Interviewer: The target is Phi92_gp026: MTVADKMRELAENAELNKAKESLQNIYAYIERAAKDGDREAAIYTLYPTFVKVSLDAEGFSTFIDTETSHYDENFTRIVIRW

The starting nanobody is: EVQLVESGGGLVQPGGSLTLSCAASGFTLSDNAIAWYRQAPGKKRELVAGINDEGNKLYMDSVKGRFTISRDNAKNSVYLQMNSLRAEDTAVYYCATQLKRSYFVFSGPGDMDLWGQGTLVTVSS

Predicted complex (target, then binder):
Amino acid sequence: MTVADKMRELAENAELNKAKESLQNIYAYIERAAKDGDREAAIYTLYPTFVKVSLDAEGFSTFIDTETSHYDENFTRIVIRW
Amino acid sequence: EVQLVESGGGLVQPGGSLTLSCAASGFTLSDNAIAWYRQAPGKKRELVAGINDEGNKLYMDSVKGRFTISRDNAKNSVYLQMNSLRAEDTAVYYCATQLKRSYFVFSGPGDMDLWGQGTLVTVSS
């Protein structure tokens, strides 16, 4: 394993940690919405694939809402239903 | 004491412009995402625009191309430049943040930890 390989692995782990923490914030939002009686929430995330896969695995129905003309924005809207 | 304070609201004619400011005190804004929300009379508070600590920007479709969000970390402030204002932009505008400094999600207003007091924007002929 080269030094470059090790640095790449560290960077990949840092991004994964950011995605996991983003997911924890999303769970907190879902819980608040559910306590208010809602059955649906929408959020904007930098990690749409990770979030969708993670939430689908927990039994949520998730939909990525892709709009044209978001070329200068990295956020993706996800609709989450339960 | 941590605070967000909005300023720059006022009365403006349709087609006019305003710049809103959101100044933070008691914490360093550069580590935080900031979002602008607005609430028109009789309506729910809605997301307008956001900017994260890395400078990534988000605009709702209703304001895209007319509003510009920016940050000035030296002044511990975020700005919302509002151009081509319309009557439907009339609302109280709030800035808000999550004080957790990990990875930011923009959502409905229920997830924000800290809110400003609001600044009124009235667009009327």

How does it sit on the target?

Designer: The model finds no reliable placement for it. Every structure and outcome here is a computational prediction, not an assay measurement. Numbering runs sequentially along each chain, without an antibody scheme.

Interviewer: What happens with S102N, Y103R and D111H, all in the binder's CDR3 loop?

Designer: They give a predicted gain and become the baseline, against which variants are judged. A defined pose appears: binder Arg103 forms a salt bridge with target Glu21, binder Asn102 rests against target Asn25, and binder His111 meets target Tyr29 and Arg32. Adding a positive charge near Glu21 and removing a negative one near Arg32 plausibly suits this helical surface, though no substitution earns the credit alone.

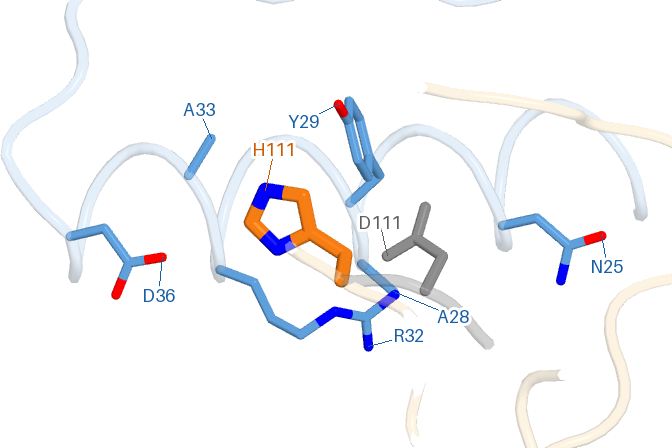
D111H near target Tyr29 and Arg32, with the old side chain gray, the new one orange and target residues blue. Dashes in these pictures mark polar contacts in a single prediction; only those that persist from model to model count as bonds in the text.

Interviewer: And Q98G, R103Y and H111D in the same loop?

Designer: The calculation disfavors them, and the pose becomes uncertain. Two are reversions, removing the bridge to target Glu21 and returning an acid to the position beside target Arg32. Binder Gln98 only grazes Arg32, and its share in the loss is unknown.

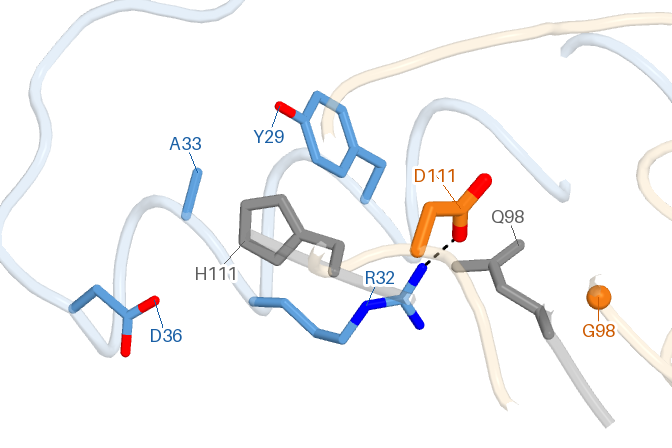
H111D and Q98G near target Tyr29 and Arg32.

Interviewer: What about K57T, in CDR2?

Designer: It is predicted to impair binding. Binder Lys57 only brushes target Glu73 and Phe75, yet with threonine there is no dependable pose. A loose attraction to Glu73 may matter.

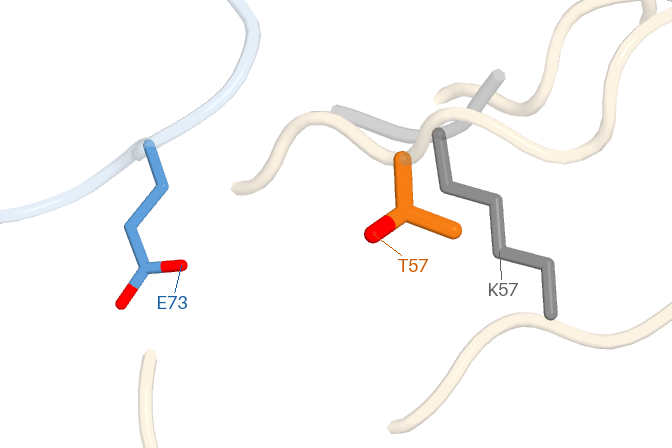
K57T beside target Glu73.

Interviewer: And K57E?

Designer: Also a predicted loss, again without a settled pose. Glutamate could repel target Glu73, but since neutral threonine loses too, the simpler inference is that lysine itself contributes.

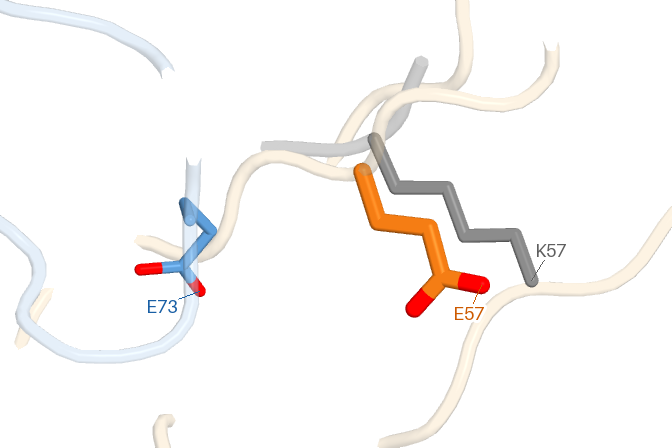
K57E beside target Glu73.

Interviewer: How does G110K, in CDR3, fare?

Designer: It is expected to enhance affinity and joins the baseline. Glycine makes no consistent contact, whereas lysine forms salt bridges with target Asp36 and Asp38. Binder Asp113 also pairs with target Arg32, while binder Lys64 leaves target His70. Reaching the target's two aspartates probably explains the gain.

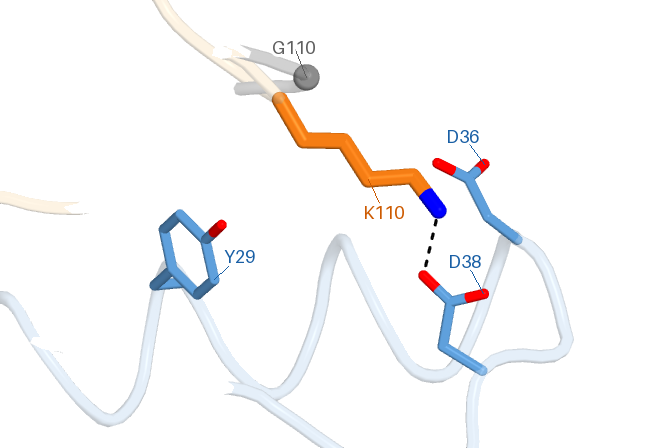
G110K with target Tyr29, Asp36 and Asp38.

Interviewer: What does F106Y do in that loop?

Designer: The variant is less likely to bind, by the model. Both rings touch target Phe75, and the backbone hydrogen bond to target Tyr44 persists, with tyrosine adding packing there. The hydrogen bond to target Asn25 passes from binder Arg101 to Asn102. These contacts don't explain the loss, though burying a hydroxyl may be costly.

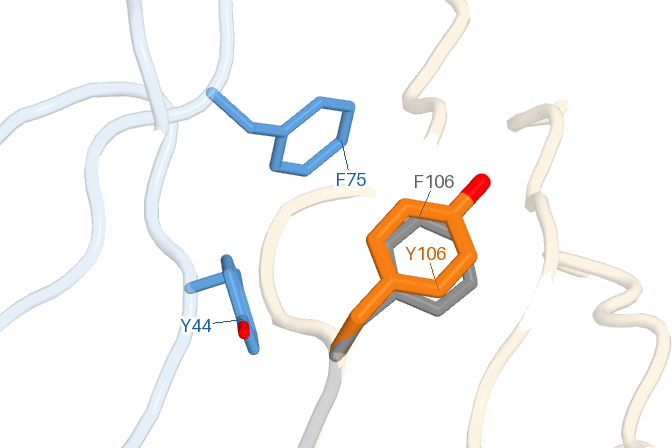
F106Y with target Tyr44 and Phe75.

Interviewer: And L58F in CDR2 with F104Y in CDR3?

Designer: Together they are expected to reduce affinity. Position 58 keeps target Tyr44 and Phe75 but loses His70, and position 104 trades target Tyr47 for Leu46. Binder Asn52 and Lys57 gain contacts with Phe75, but binder Met60 leaves Tyr44. The extra bulk may disturb the fit, and either substitution could be responsible.

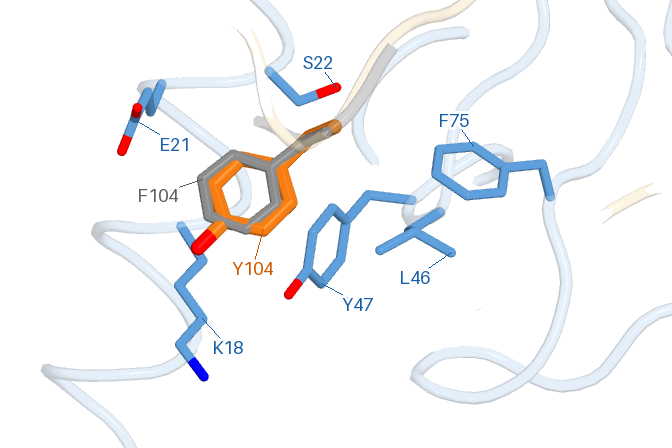
F104Y among target Lys18, Glu21, Ser22, Leu46 and Tyr47.

Interviewer: What comes of E54K, in CDR2?

Designer: It is disfavored by the calculation. Binder Glu54 forms a salt bridge with target Lys18, and lysine puts two positive charges together there, which likely accounts for the loss. Binder Val105 also loses touch with target Asn25.

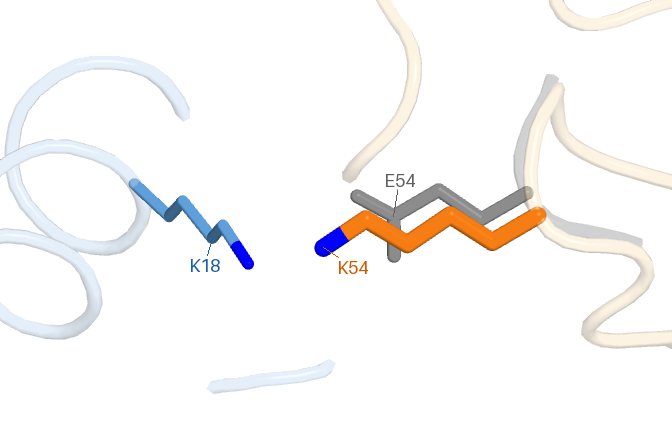
E54K beside target Lys18.

Interviewer: What about L58Y?

Designer: A large predicted loss. Leucine nestles against target Tyr44, His70 and Phe75, while the tyrosine variant cannot be placed reliably. Together with the phenylalanine variant, this suggests that these target rings suit a smaller, aliphatic partner.

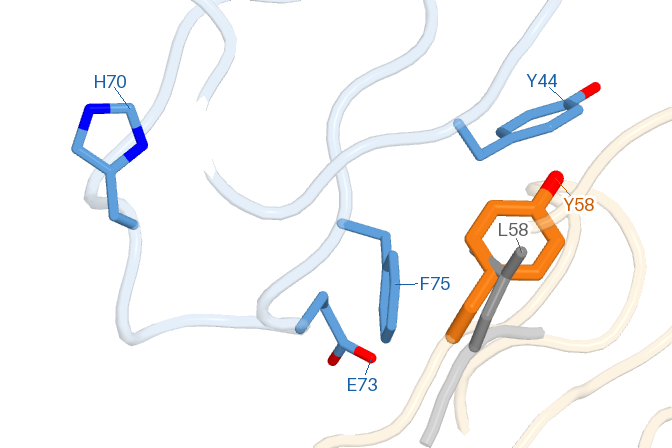
L58Y with target Tyr44, His70 and Phe75.

Interviewer: Next, N52T in CDR2 with S107A in CDR3?

Designer: The pair is favored by the calculation and carried forward. Binder Thr52 sits against target Phe75, which asparagine only skims, and binder Ala107 keeps target Tyr29 while adding Ile43. Binder Lys110 gains a backbone hydrogen bond to target Arg32, although binder His111 stops packing there and binder Phe104 leaves target Ser22 and Tyr47. Both new side chains may suit their nonpolar neighbors better, but their effects can't be separated.

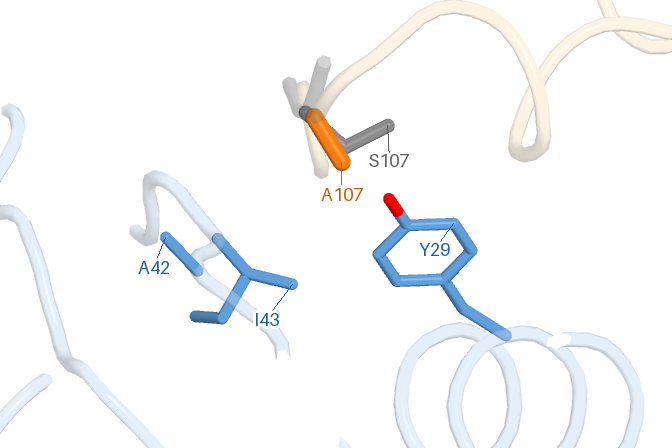
S107A with target Tyr29, Ala42 and Ile43.

Interviewer: How about R103Y, F104R and F106P, all in CDR3?

Designer: They are predicted to impair binding severely, and no clear pose remains. The binder gives up the arginine that bridges to target Glu21 and the rings lying against target Lys18 and Phe75. Proline also lacks a backbone amide hydrogen, so it could break the pairing with target Tyr44. Any of these might contribute.

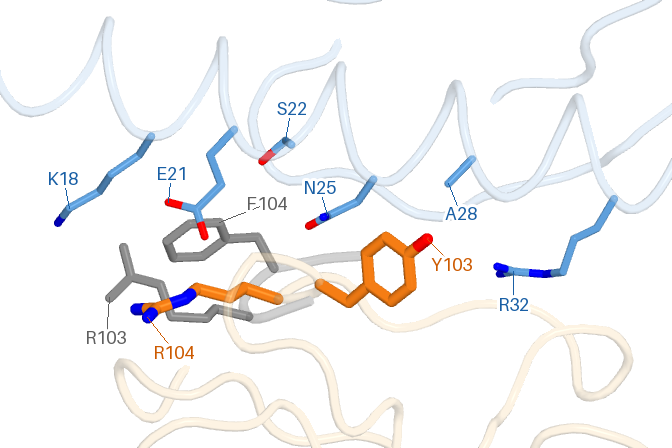
F104R and R103Y laid onto the earlier design's pose, near target Lys18, Glu21, Ser22 and Asn25.

Interviewer: And K57T, A107G and K110R together?

Designer: That variant is far less likely to bind, by the model. Without alanine's methyl group, position 107 no longer packs against target Tyr29 and Ile43. Arginine keeps the bridges to target Asp36 and Asp38 and touches Ala33, but loses the backbone hydrogen bond to Arg32. Position 57 stays peripheral. Binder Arg101 and Phe104 also lose contacts with target Asn25 and Glu21, respectively, so the damage may be spread along CDR3.

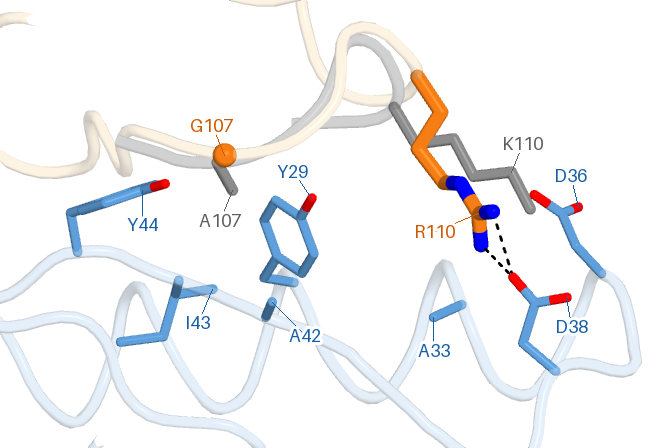
K110R and A107G with target Tyr29, Asp36, Asp38 and Ile43.

Interviewer: What does F104D do?

Designer: It brings a large predicted gain and enters the baseline. Phenylalanine lies against target Lys18 and Glu21, while aspartate hydrogen-bonds to target Ser22 and touches Leu46. This partly polar site seems to suit a short hydrogen-bond acceptor better than a bulky ring.

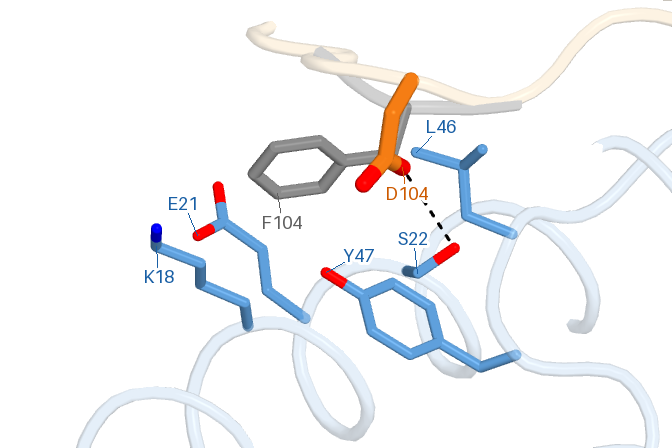
F104D among target Lys18, Glu21, Ser22 and Leu46.

Interviewer: And E54D, back in CDR2?

Designer: Predicted binding is essentially unchanged, so the baseline keeps Glu54. The shorter acid hardly reaches target Lys18, losing the salt bridge, while binder Asn56 gains a hydrogen bond to target Asn74. Those may offset each other, or avoiding a positive charge here may matter more than making the bridge.

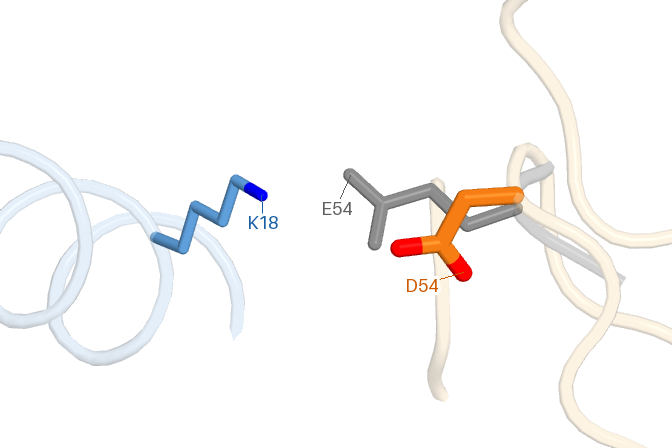
E54D beside target Lys18.

Interviewer: What about N56F in CDR2 with R103Y in CDR3?

Designer: The calculation strongly disfavors them. Position 56 shifts from target Leu46 to Phe75. Tyrosine at 103 still touches target Glu21 but cannot form the salt bridge. Every variant restoring that tyrosine loses, which points toward the bridge, although none isolates it.

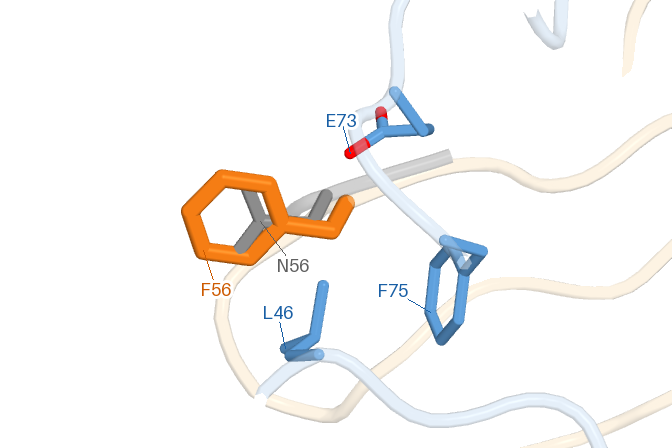
N56F with target Leu46, Glu73 and Phe75.

Interviewer: How do R101S, D104T and F106N fare in CDR3?

Designer: They are expected to reduce affinity greatly. Position 101 trades a salt bridge with target Glu21 for contact with Asn25. Threonine keeps the hydrogen bond to target Ser22 and meets Ile26 and Ile43, while position 106 leaves target Tyr44 and Phe75 for Tyr29. The loop appears to slip along the target strand, with the backbones of binder Val105 and Ala107 now bonding to target Tyr44 and Ala42. Those new bonds apparently don't repay the lost charge and ring.

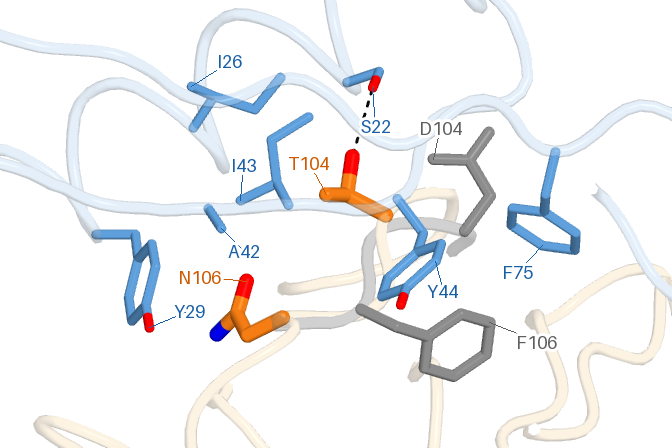
D104T and F106N with target Ser22, Ile26, Tyr29, Ile43, Tyr44 and Phe75.

Interviewer: And K110R by itself?

Designer: A predicted loss. Both salt bridges, to target Asp36 and Asp38, survive, but the backbone hydrogen bond to target Arg32 again disappears. The broader arginine may displace the loop, so charge alone seems insufficient.

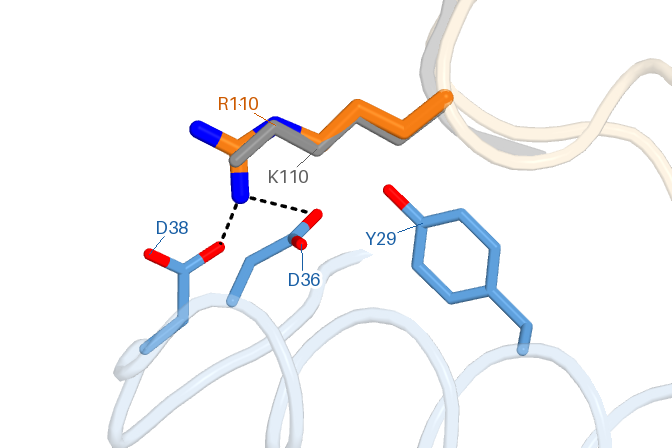
K110R with target Tyr29, Asp36 and Asp38.

Interviewer: What happens with G108P, nearby in CDR3?

Designer: It is predicted to impair binding. Neither residue makes much contact, but binder Ala107 loses its packing against target Ile43, even as binder Lys110 gains some against target Asp36. Proline's rigidity may distort the loop.

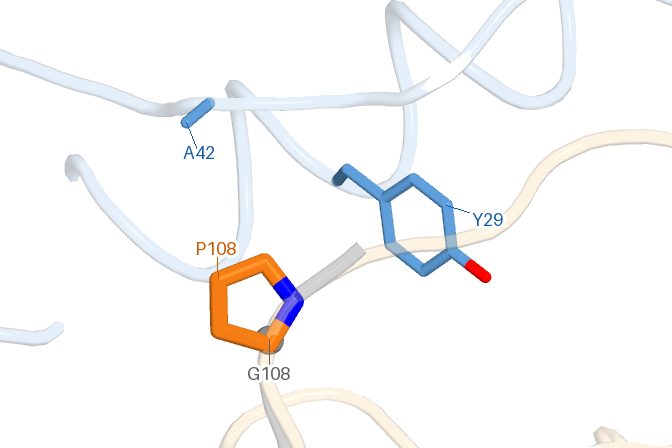
G108P near target Tyr29 and Ala42.

Interviewer: Which design comes out best overall?

Designer: The one carrying N52T, S102N, Y103R, F104D, S107A, G110K and D111H: EVQLVESGGGLVQPGGSLTLSCAASGFTLSDNAIAWYRQAPGKKRELVAGITDEGNKLYMDSVKGRFTISRDNAKNSVYLQMNSLRAEDTAVYYCATQLKRNRDVFAGPKHMDLWGQGTLVTVSS

It has a confidently modelled interface and shows a large predicted gain over the start.

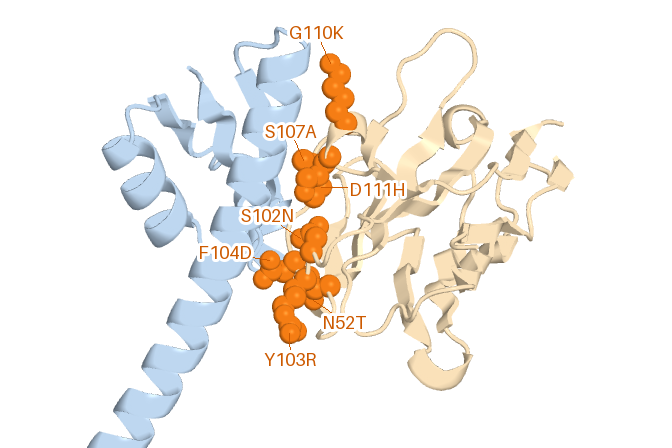
The whole final complex, with the target pale blue, the binder pale orange and side chains that differ from the start as orange spheres.

Interviewer: So what does this target want from a binder?

Designer: The predictions favor a CDR3 that complements the target's helical face. That means binder Arg101 and Arg103 at target Glu21, a short acid at 104 bonding to target Ser22, and lysine at 110 reaching target Asp36 and Asp38. The last two have support from single substitutions. Binder Ala107 and His111 lie against target Tyr29, though their support comes from combined changes.

Around target Tyr44 and Phe75, the model prefers nonpolar packing from binder Leu58 and Phe106, with the latter's backbone paired to Tyr44. It also favors an acid at binder position 54 and lysine at 57. It disfavors lysine at 54, tyrosine at 58 or 106, proline at 108 and arginine at 110, so even conservative substitutions can carry a predicted cost.